# Mutations in an antibody Fv designed against an N-acetyltransferase domain protein

The target is an N-acetyltransferase domain-containing protein from Enterobacterales.

Target sequence: MCSDSTVMLYRTTMSLSFFKLEPRHLKEIYEIRFSVTENRLHAHQIHYLQREQALEDICQGGGWICQVGDDYAGYGLGIYAPEPLIGGLFVKPEYQKQGIGTHLLNAIVQWFSDRGAETIMLTTDPGSNAEGFYQANGWVAEGSDAFGQRVMRKRLPRG

Starting Fv, numbered sequentially along each chain: VH: EVQLVQSGAEVKKPGSSVKVSCKASGGTFSDSPISWVRQAPGQGLEWMGGIIVFSEFTNYAQKFQGRVTITADESTSTAYMELSSLRSEDTAVYYCARGDGEAFTFTALSWGQGTLVTVSS VL: NFMLTQPHSVSESPGKTVTISCTRSSGNIGNYDVYWYQQRPGSAPTTVIYRNDKRPSGVPDRFSGSIDSSSNSASLTISGLKTEDEADYYCQSSDNSRAIAVFGGGTKLTVL

Structure prediction before any mutation:
Amino acid sequence: MCSDSTVMLYRTTMSLSFFKLEPRHLKEIYEIRFSVTENRLHAHQIHYLQREQALEDICQGGGWICQVGDDYAGYGLGIYAPEPLIGGLFVKPEYQKQGIGTHLLNAIVQWFSDRGAETIMLTTDPGSNAEGFYQANGWVAEGSDAFGQRVMRKRLPRG
Amino acid sequence: EVQLVQSGAEVKKPGSSVKVSCKASGGTFSDSPISWVRQAPGQGLEWMGGIIVFSEFTNYAQKFQGRVTITADESTSTAYMELSSLRSEDTAVYYCARGDGEAFTFTALSWGQGTLVTVSS
Amino acid sequence: NFMLTQPHSVSESPGKTVTISCTRSSGNIGNYDVYWYQQRPGSAPTTVIYRNDKRPSGVPDRFSGSIDSSSNSASLTISGLKTEDEADYYCQSSDNSRAIAVFGGGTKLTVL
Repeated sequence: MCSDSTVMLYRTTMSLSFFKLEPRHLKEIYEIRFSVTENRLHAHQIHYLQREQALEDICQGGGWICQVGDDYAGYGLGIYAPEPLIGGLFVKPEYQKQGIGTHLLNAIVQWFSDRGAETIMLTTDPGSNAEGFYQANGWVAEGSDAFGQRVMRKRLPRG
Repeated sequence: EVQLVQSGAEVKKPGSSVKVSCKASGGTFSDSPISWVRQAPGQGLEWMGGIIVFSEFTNYAQKFQGRVTITADESTSTAYMELSSLRSEDTAVYYCARGDGEAFTFTALSWGQGTLVTVSS
Repeated sequence: NFMLTQPHSVSESPGKTVTISCTRSSGNIGNYDVYWYQQRPGSAPTTVIYRNDKRPSGVPDRFSGSIDSSSNSASLTISGLKTEDEADYYCQSSDNSRAIAVFGGGTKLTVL
């Protein structure tokens, strides 16, 4: 009962499909995560990759994965920790800059909006390409955390 | 307590392949990383690669990329390492090792007994 | 990638204390766990220290591990040296961004 798959509308010249994350995607999310070497895995983040935590987050969170042909191009995951958080958003280098990251981000934001969230936060490495990506998507930098990562927030419209 | 038992010694010709097995008993097989480590005669330990069994995620040292394949079979609690295009410098003892359950940290808490692979004509 | 540098050999008398160092070339060693392995001649390695400073069941408490962030190094300390401690010792650490592991070159401990 921890998942339903949804195929989103195909919208590019490539064969792109978006599915709700399910436990069966576990191998693919790790492959995607470790393909993005500029986003370092910090020691305080290792627990999010443990089997039990990852499966819980897939089942209870708002996550999506993008398939291109027989390959998986990217994924994103929204979780509560305890506040709304983008827990991860990664696109394989060969598939970047094709709107996949924006699509995944929008799906997570909508998932939180449907659940009444007023703000969503994330952390990212300062000055990274990821920081620029979030700024372009309406996220606002709000200082740094104890580990030196940039804290960013997006406020959601009240509905 | 986890025990790792490897397949027996092998003698191979250059250009062939070898597949070494590593059967685990005790503990939960899928929860811990399995690494493969080799040691050429008189040399130190060299990490070849590893697998996170529950996700089937694998990663390999750059030196072995393209020649090594690591797999696991949960039903038999067995990991495998296959090394292809063998050369004489691949003569070594090959060890499997099991970590202590922290994913993506390829470490060793338990070690197999080692499998000698000799590559000669 | 990073490297782990160990001394090639160390020696000390029975009953004394020896410390084997393991210096990481890049990245803060305190952000990654360090493991220590003992390998007696003709035998498979065994783990004597895991997660920087913890001992597996059966490893004597005269083996201890530590981290020094200022020198970016780990240390294995063996007190009350015994002749059976004569072995090769390897450190290992990781690069979590790439999900890889690296061994130090090994240190031969001679107990004289």

All structures and mutation effects described here come from computational prediction, and none is measured.

## 1. VL Asn31Asp + VL Ala99Leu

With VL Asn31Asp + VL Ala99Leu, the Fv is a far better predicted binder than the starting design. In CDR-L1, Asn31 only grazes target Ala43, whereas Asp31 lies against target Arg40, forming a salt bridge and a backbone hydrogen bond with it. In CDR-L3, Leu99 keeps alanine's contact with target Phe34 and offers the ring a larger nonpolar surface. A backbone hydrogen bond to target Gln50 also passes from VH Ala103 to VH Gly101.

Both charge pairing and fuller hydrophobic packing could help, but their contributions cannot be separated here. This variant becomes the reference, the design on which further mutations are made and judged.

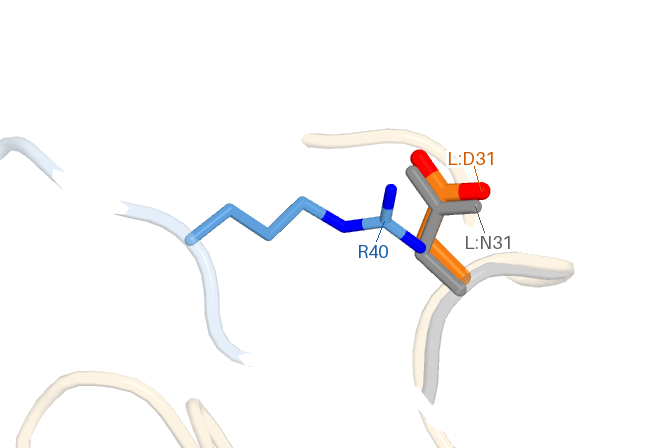
VL Asn31Asp beside target Arg40, with the old binder overlaid on the new pose, the old side chain in gray, the new one in orange and the target in blue. Throughout, dashed lines are the polar contacts of just the one model drawn; the text goes by what most predictions agree on, which may be fewer bonds.

## 2. VH Phe104Tyr

VH Phe104Tyr is predicted to be strongly deleterious. In the reference, this CDR-H3 phenylalanine sits against a hydrophobic patch formed by target Tyr30, Phe34 and Leu49. With tyrosine, the Fv cannot be placed reliably, so its new contacts are unknown. A plausible cause is that the added hydroxyl crowds the patch or is buried without a hydrogen-bond partner. Phe104 stays.

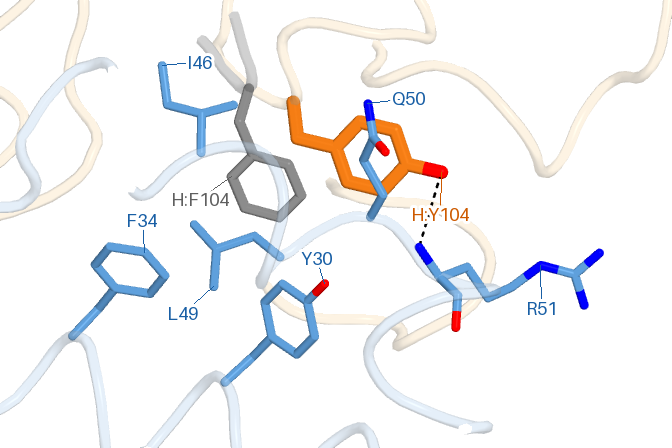
VH Phe104Tyr with target Tyr30, Phe34, Ile46, Leu49, Gln50 and Arg51.

## 3. VL Arg98Lys

The CDR-L3 mutation VL Arg98Lys is predicted to be neutral. Lysine rests against target Thr37 just as arginine does. Both side chains are long and positively charged, and the contact seems not to need arginine's guanidinium group. The reference keeps Arg98.

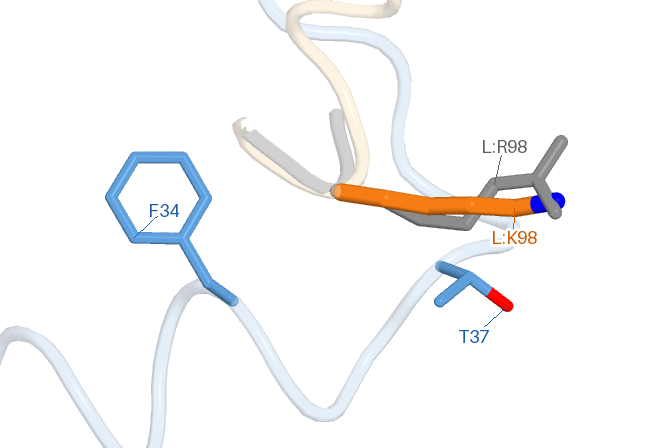
VL Arg98Lys near target Phe34 and Thr37.

## 4. VL Ile100Lys

VL Ile100Lys leaves predicted binding about the same. Neither residue at this CDR-L3 position touches the target consistently, which may explain why a charge is tolerated.

Other contacts do rearrange. VH Phe104 reaches target Ile46, while VH Phe57 loses target Tyr30 and Glu31. VL Asn96 trades its packing against target Leu41 for a hydrogen bond between their backbones, and VL Arg98 also bonds to that leucine's backbone. These gains and losses appear to cancel, and the mutation is not kept.

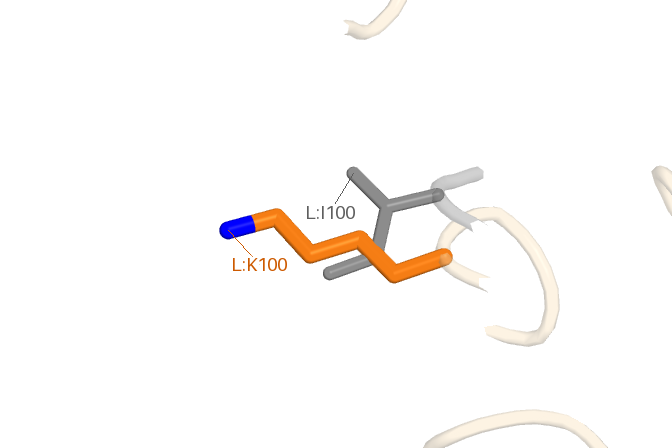
VL Ile100Lys, with no target residue near enough to draw.

## 5. VH Phe104Tyr + VL Asp31Asn

The variant VH Phe104Tyr + VL Asp31Asn is expected to be a much weaker binder than the reference. It alters the ring that meets target Tyr30, Phe34 and Leu49, and removes the charge that pairs with target Arg40. No dependable binding arrangement emerges. Since the tyrosine alone causes a large predicted loss, this result says little about the return to asparagine. Both mutations are dropped.

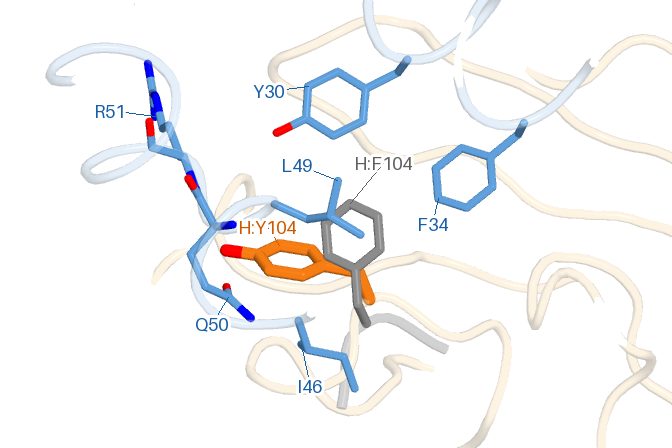
VH Phe104Tyr, with the variant superimposed on the earlier pose among target Tyr30, Phe34, Leu49 and their neighbors.

## 6. VH Ser55Pro

An Fv carrying VH Ser55Pro is predicted to bind much more weakly. Ser55 lies in CDR-H2 against target Tyr30, and with proline there the position of the Fv becomes uncertain. Proline restricts the backbone and lacks an amide hydrogen, so it may distort the loop that presents VH Phe54 and Phe57 to the target helix. Serine is retained.

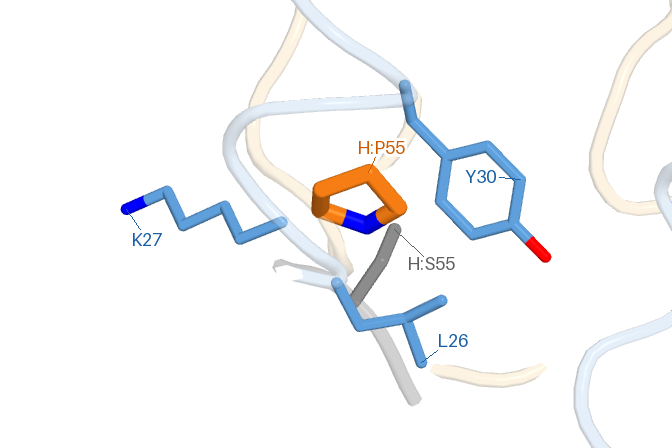
VH Ser55Pro alongside target Leu26, Lys27 and Tyr30.

## 7. VH Ala103Gly

VH Ala103Gly gives a far poorer predicted binder. The CDR-H3 alanine only brushes target Ile46, and the glycine variant has no well-defined placement on the target. Losing so slight a contact hardly explains the result. Glycine may instead loosen the backbone next to VH Phe104, making that ring harder to hold in place. The reference is unchanged.

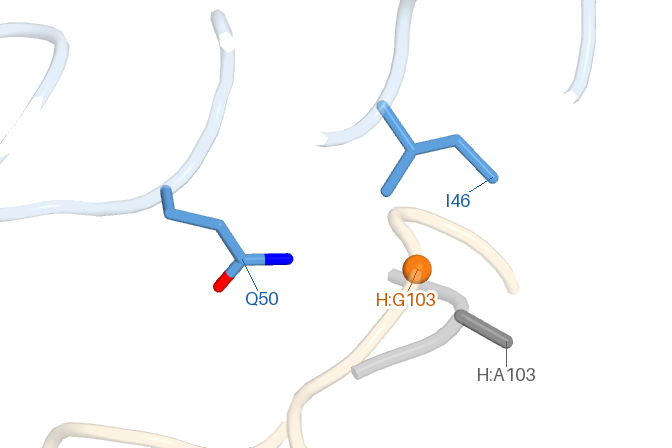
VH Ala103Gly near target Ile46 and Gln50, with the variant overlaid on the earlier pose.

## 8. VH Thr107Ser

VH Thr107Ser, also in CDR-H3, is predicted to be beneficial. Neither threonine nor serine makes a lasting contact with the target, so the contacts do not explain the gain. Removing the branching methyl group while keeping the hydroxyl might let the loop settle more easily. Ser107 is carried into the new reference.

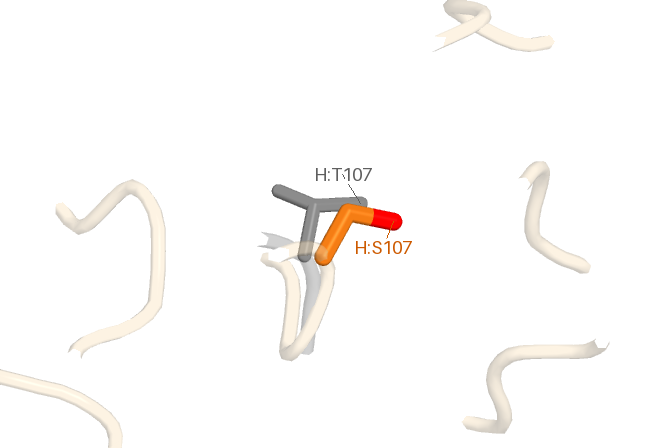
VH Thr107Ser, with no target residue within drawing range.

## 9. VH Gly101Ser

With VH Gly101Ser, the Fv is expected to bind about as well as the reference. Both residues form a backbone hydrogen bond from CDR-H3 to target Gln50. Such a bond needs no particular side chain, and there is apparently room for a small one. Gly101 remains.

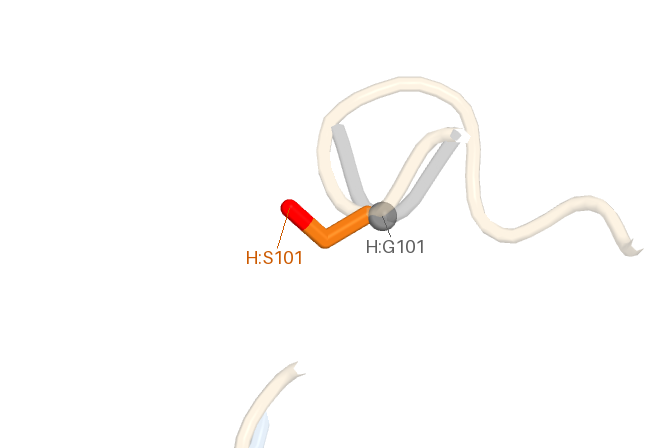
Close-up of VH Gly101Ser, with no target residue drawn.

## 10. VH Pro33Leu

The CDR-H1 variant VH Pro33Leu is predicted to bind more tightly. Position 33 has no steady hold on the target before or after, but VH Ile52 now meets target Tyr30, and VH Phe104 adds a contact with target Gln50. The effect therefore looks indirect: leucine's bulk may support the neighboring loops in a shape that fits the target more closely. This variant becomes the reference.

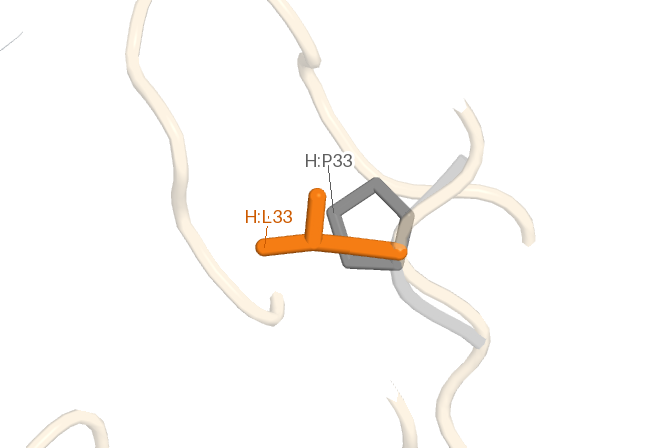
VH Pro33Leu, with no target residue close enough to appear.

## 11. VH Leu33Ala

VH Leu33Ala is expected to make a much weaker binder. Alanine likewise makes no consistent target contact, and the contacts that arrived with leucine disappear: VH Ile52 leaves target Tyr30, and VH Phe104 leaves target Gln50. Since both proline and alanine fare worse than leucine, its advantage probably comes from filling space within the Fv, beyond any relief of proline's backbone constraint. Leu33 is kept.

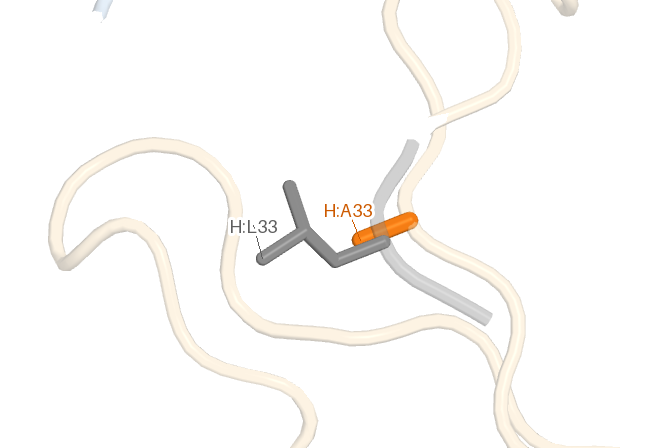
VH Leu33Ala, with the target too distant to be drawn.

## 12. VL Asp31Gln

The predicted effect of VL Asp31Gln is neutral. Glutamine still lies against target Arg40, replacing aspartate's salt bridge with a hydrogen bond. A negative charge thus seems dispensable here, provided a polar side chain can reach the arginine. The starting design's asparagine, which is shorter than glutamine, does not make this contact. The reference retains Asp31.

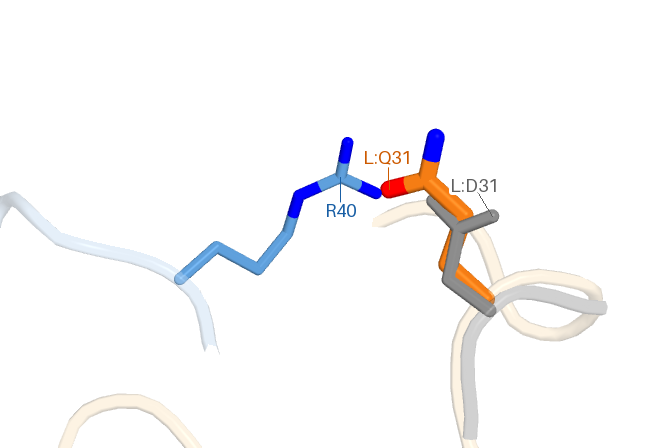
VL Asp31Gln next to target Arg40.

## 13. VH Phe54Asp + VL Arg98Ile

Together, VH Phe54Asp + VL Arg98Ile are predicted to be strongly deleterious. In CDR-H2, Phe54 spans target Leu26, Tyr30 and Arg51, whereas aspartate keeps only Arg51, with which it forms a salt bridge. VL Ile98 preserves arginine's contact with target Thr37. Elsewhere, VH Ser55 gains target Lys27, VH Phe104 loses target Gln50, and VL Ser97 loses target Thr37.

One reasonable reading is that a salt bridge cannot replace the ring's hydrophobic packing, although neither mutation is tested alone and Ile98 may contribute. Neither is carried forward.

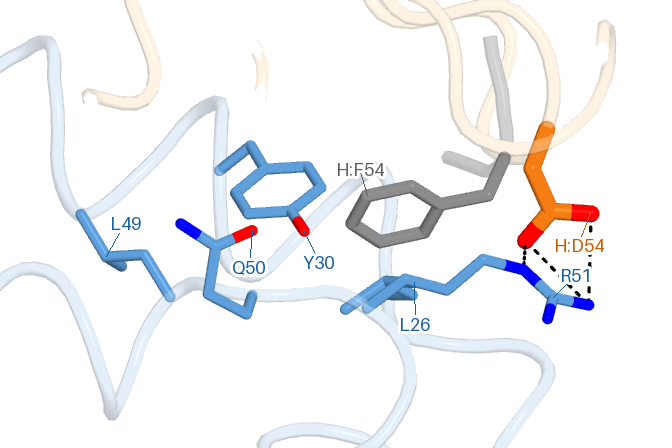
VH Phe54Asp with target Leu26, Tyr30, Leu49, Gln50 and Arg51.

## 14. VH Phe54Val

VH Phe54Val yields a far poorer predicted binder. The Fv shifts on the target, and valine meets target Ile46, Leu49 and Gln50 in place of Leu26, Tyr30 and Arg51. VH Asp31 gives up its salt bridge to target Arg51 and touches target Ile46, while VH Ile52 moves from target Tyr30 to Phe34. VH Ser55 loses target Leu26, and VH Glu56 picks up target Arg51.

Hydrophobicity alone therefore seems insufficient at position 54, where the reach and flat face of the ring may hold the pose. Phe54 stays.

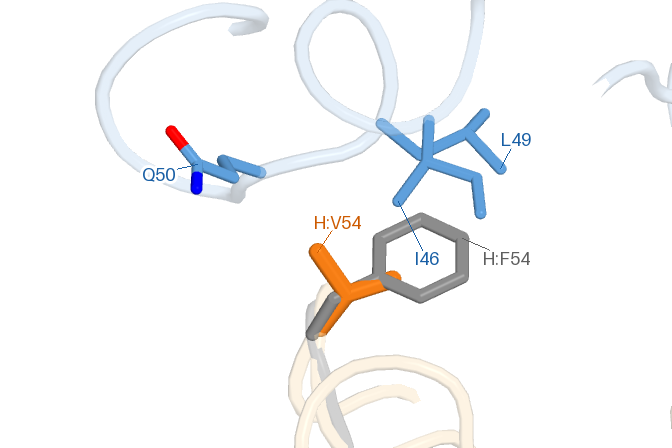
VH Phe54Val near target Ile46, Leu49 and Gln50, with the old binder superimposed on the new pose.

## 15. VH Thr28Ile

VH Thr28Ile is predicted to be neutral. Threonine and isoleucine both make only glancing contact with target Arg51. This CDR-H1 position appears too peripheral for the change from polar to nonpolar to matter, and the mutation is not adopted.

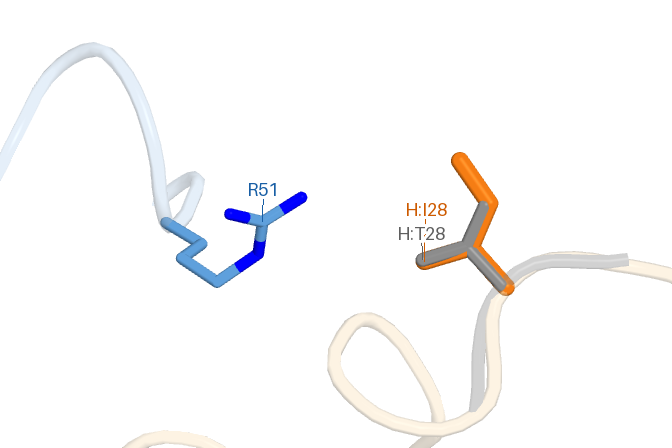
VH Thr28Ile beside target Arg51.

## Final design

The best design is variant 10, which carries VH Pro33Leu + VH Thr107Ser + VL Asn31Asp + VL Ala99Leu. It is a far better predicted binder than the starting Fv, and its interface is modelled with confidence.

Final sequence: VH: EVQLVQSGAEVKKPGSSVKVSCKASGGTFSDSLISWVRQAPGQGLEWMGGIIVFSEFTNYAQKFQGRVTITADESTSTAYMELSSLRSEDTAVYYCARGDGEAFTFSALSWGQGTLVTVSS VL: NFMLTQPHSVSESPGKTVTISCTRSSGNIGDYDVYWYQQRPGSAPTTVIYRNDKRPSGVPDRFSGSIDSSSNSASLTISGLKTEDEADYYCQSSDNSRLIAVFGGGTKLTVL

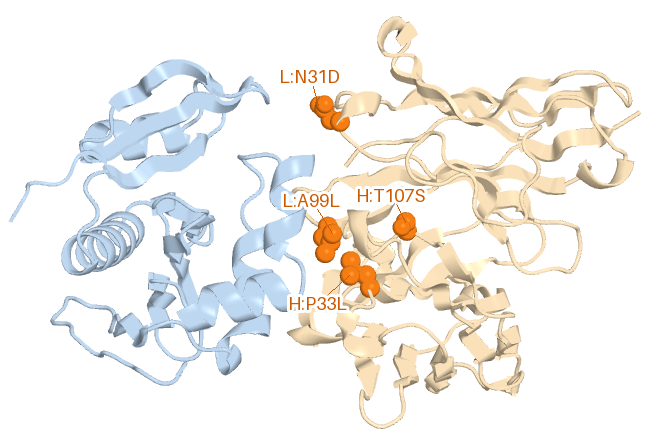
The whole final complex, with the target in pale blue, the Fv in pale orange and the side chains that differ from the start as orange spheres.

## What this target wants from a binder

The predictions favor aromatic packing against the target's helices, with VH Phe54 on target Leu26, Tyr30 and Arg51, and VH Phe104 on target Tyr30, Phe34, Leu49 and Gln50. VH Ile52, VH Phe57 and VL Leu99 extend this nonpolar cover, though none is tested individually. Around it, VH Asp31 pairs with target Arg51, the backbone of VH Gly101 bonds to target Gln50, and either aspartate or glutamine at VL 31 engages target Arg40.

Behind the contact surface, the models prefer a bulky leucine at VH 33 and serine at VH 107, probably for loop support and shape. The substitutions tried alone at VH 28, VH 101, VL 98 and VL 100 make little predicted difference. The predictions argue against adding a hydroxyl to VH Phe104, replacing the VH Phe54 ring with a small side chain, shrinking VH Leu33, and changing backbone freedom beside those rings with proline at VH 55 or glycine at VH 103.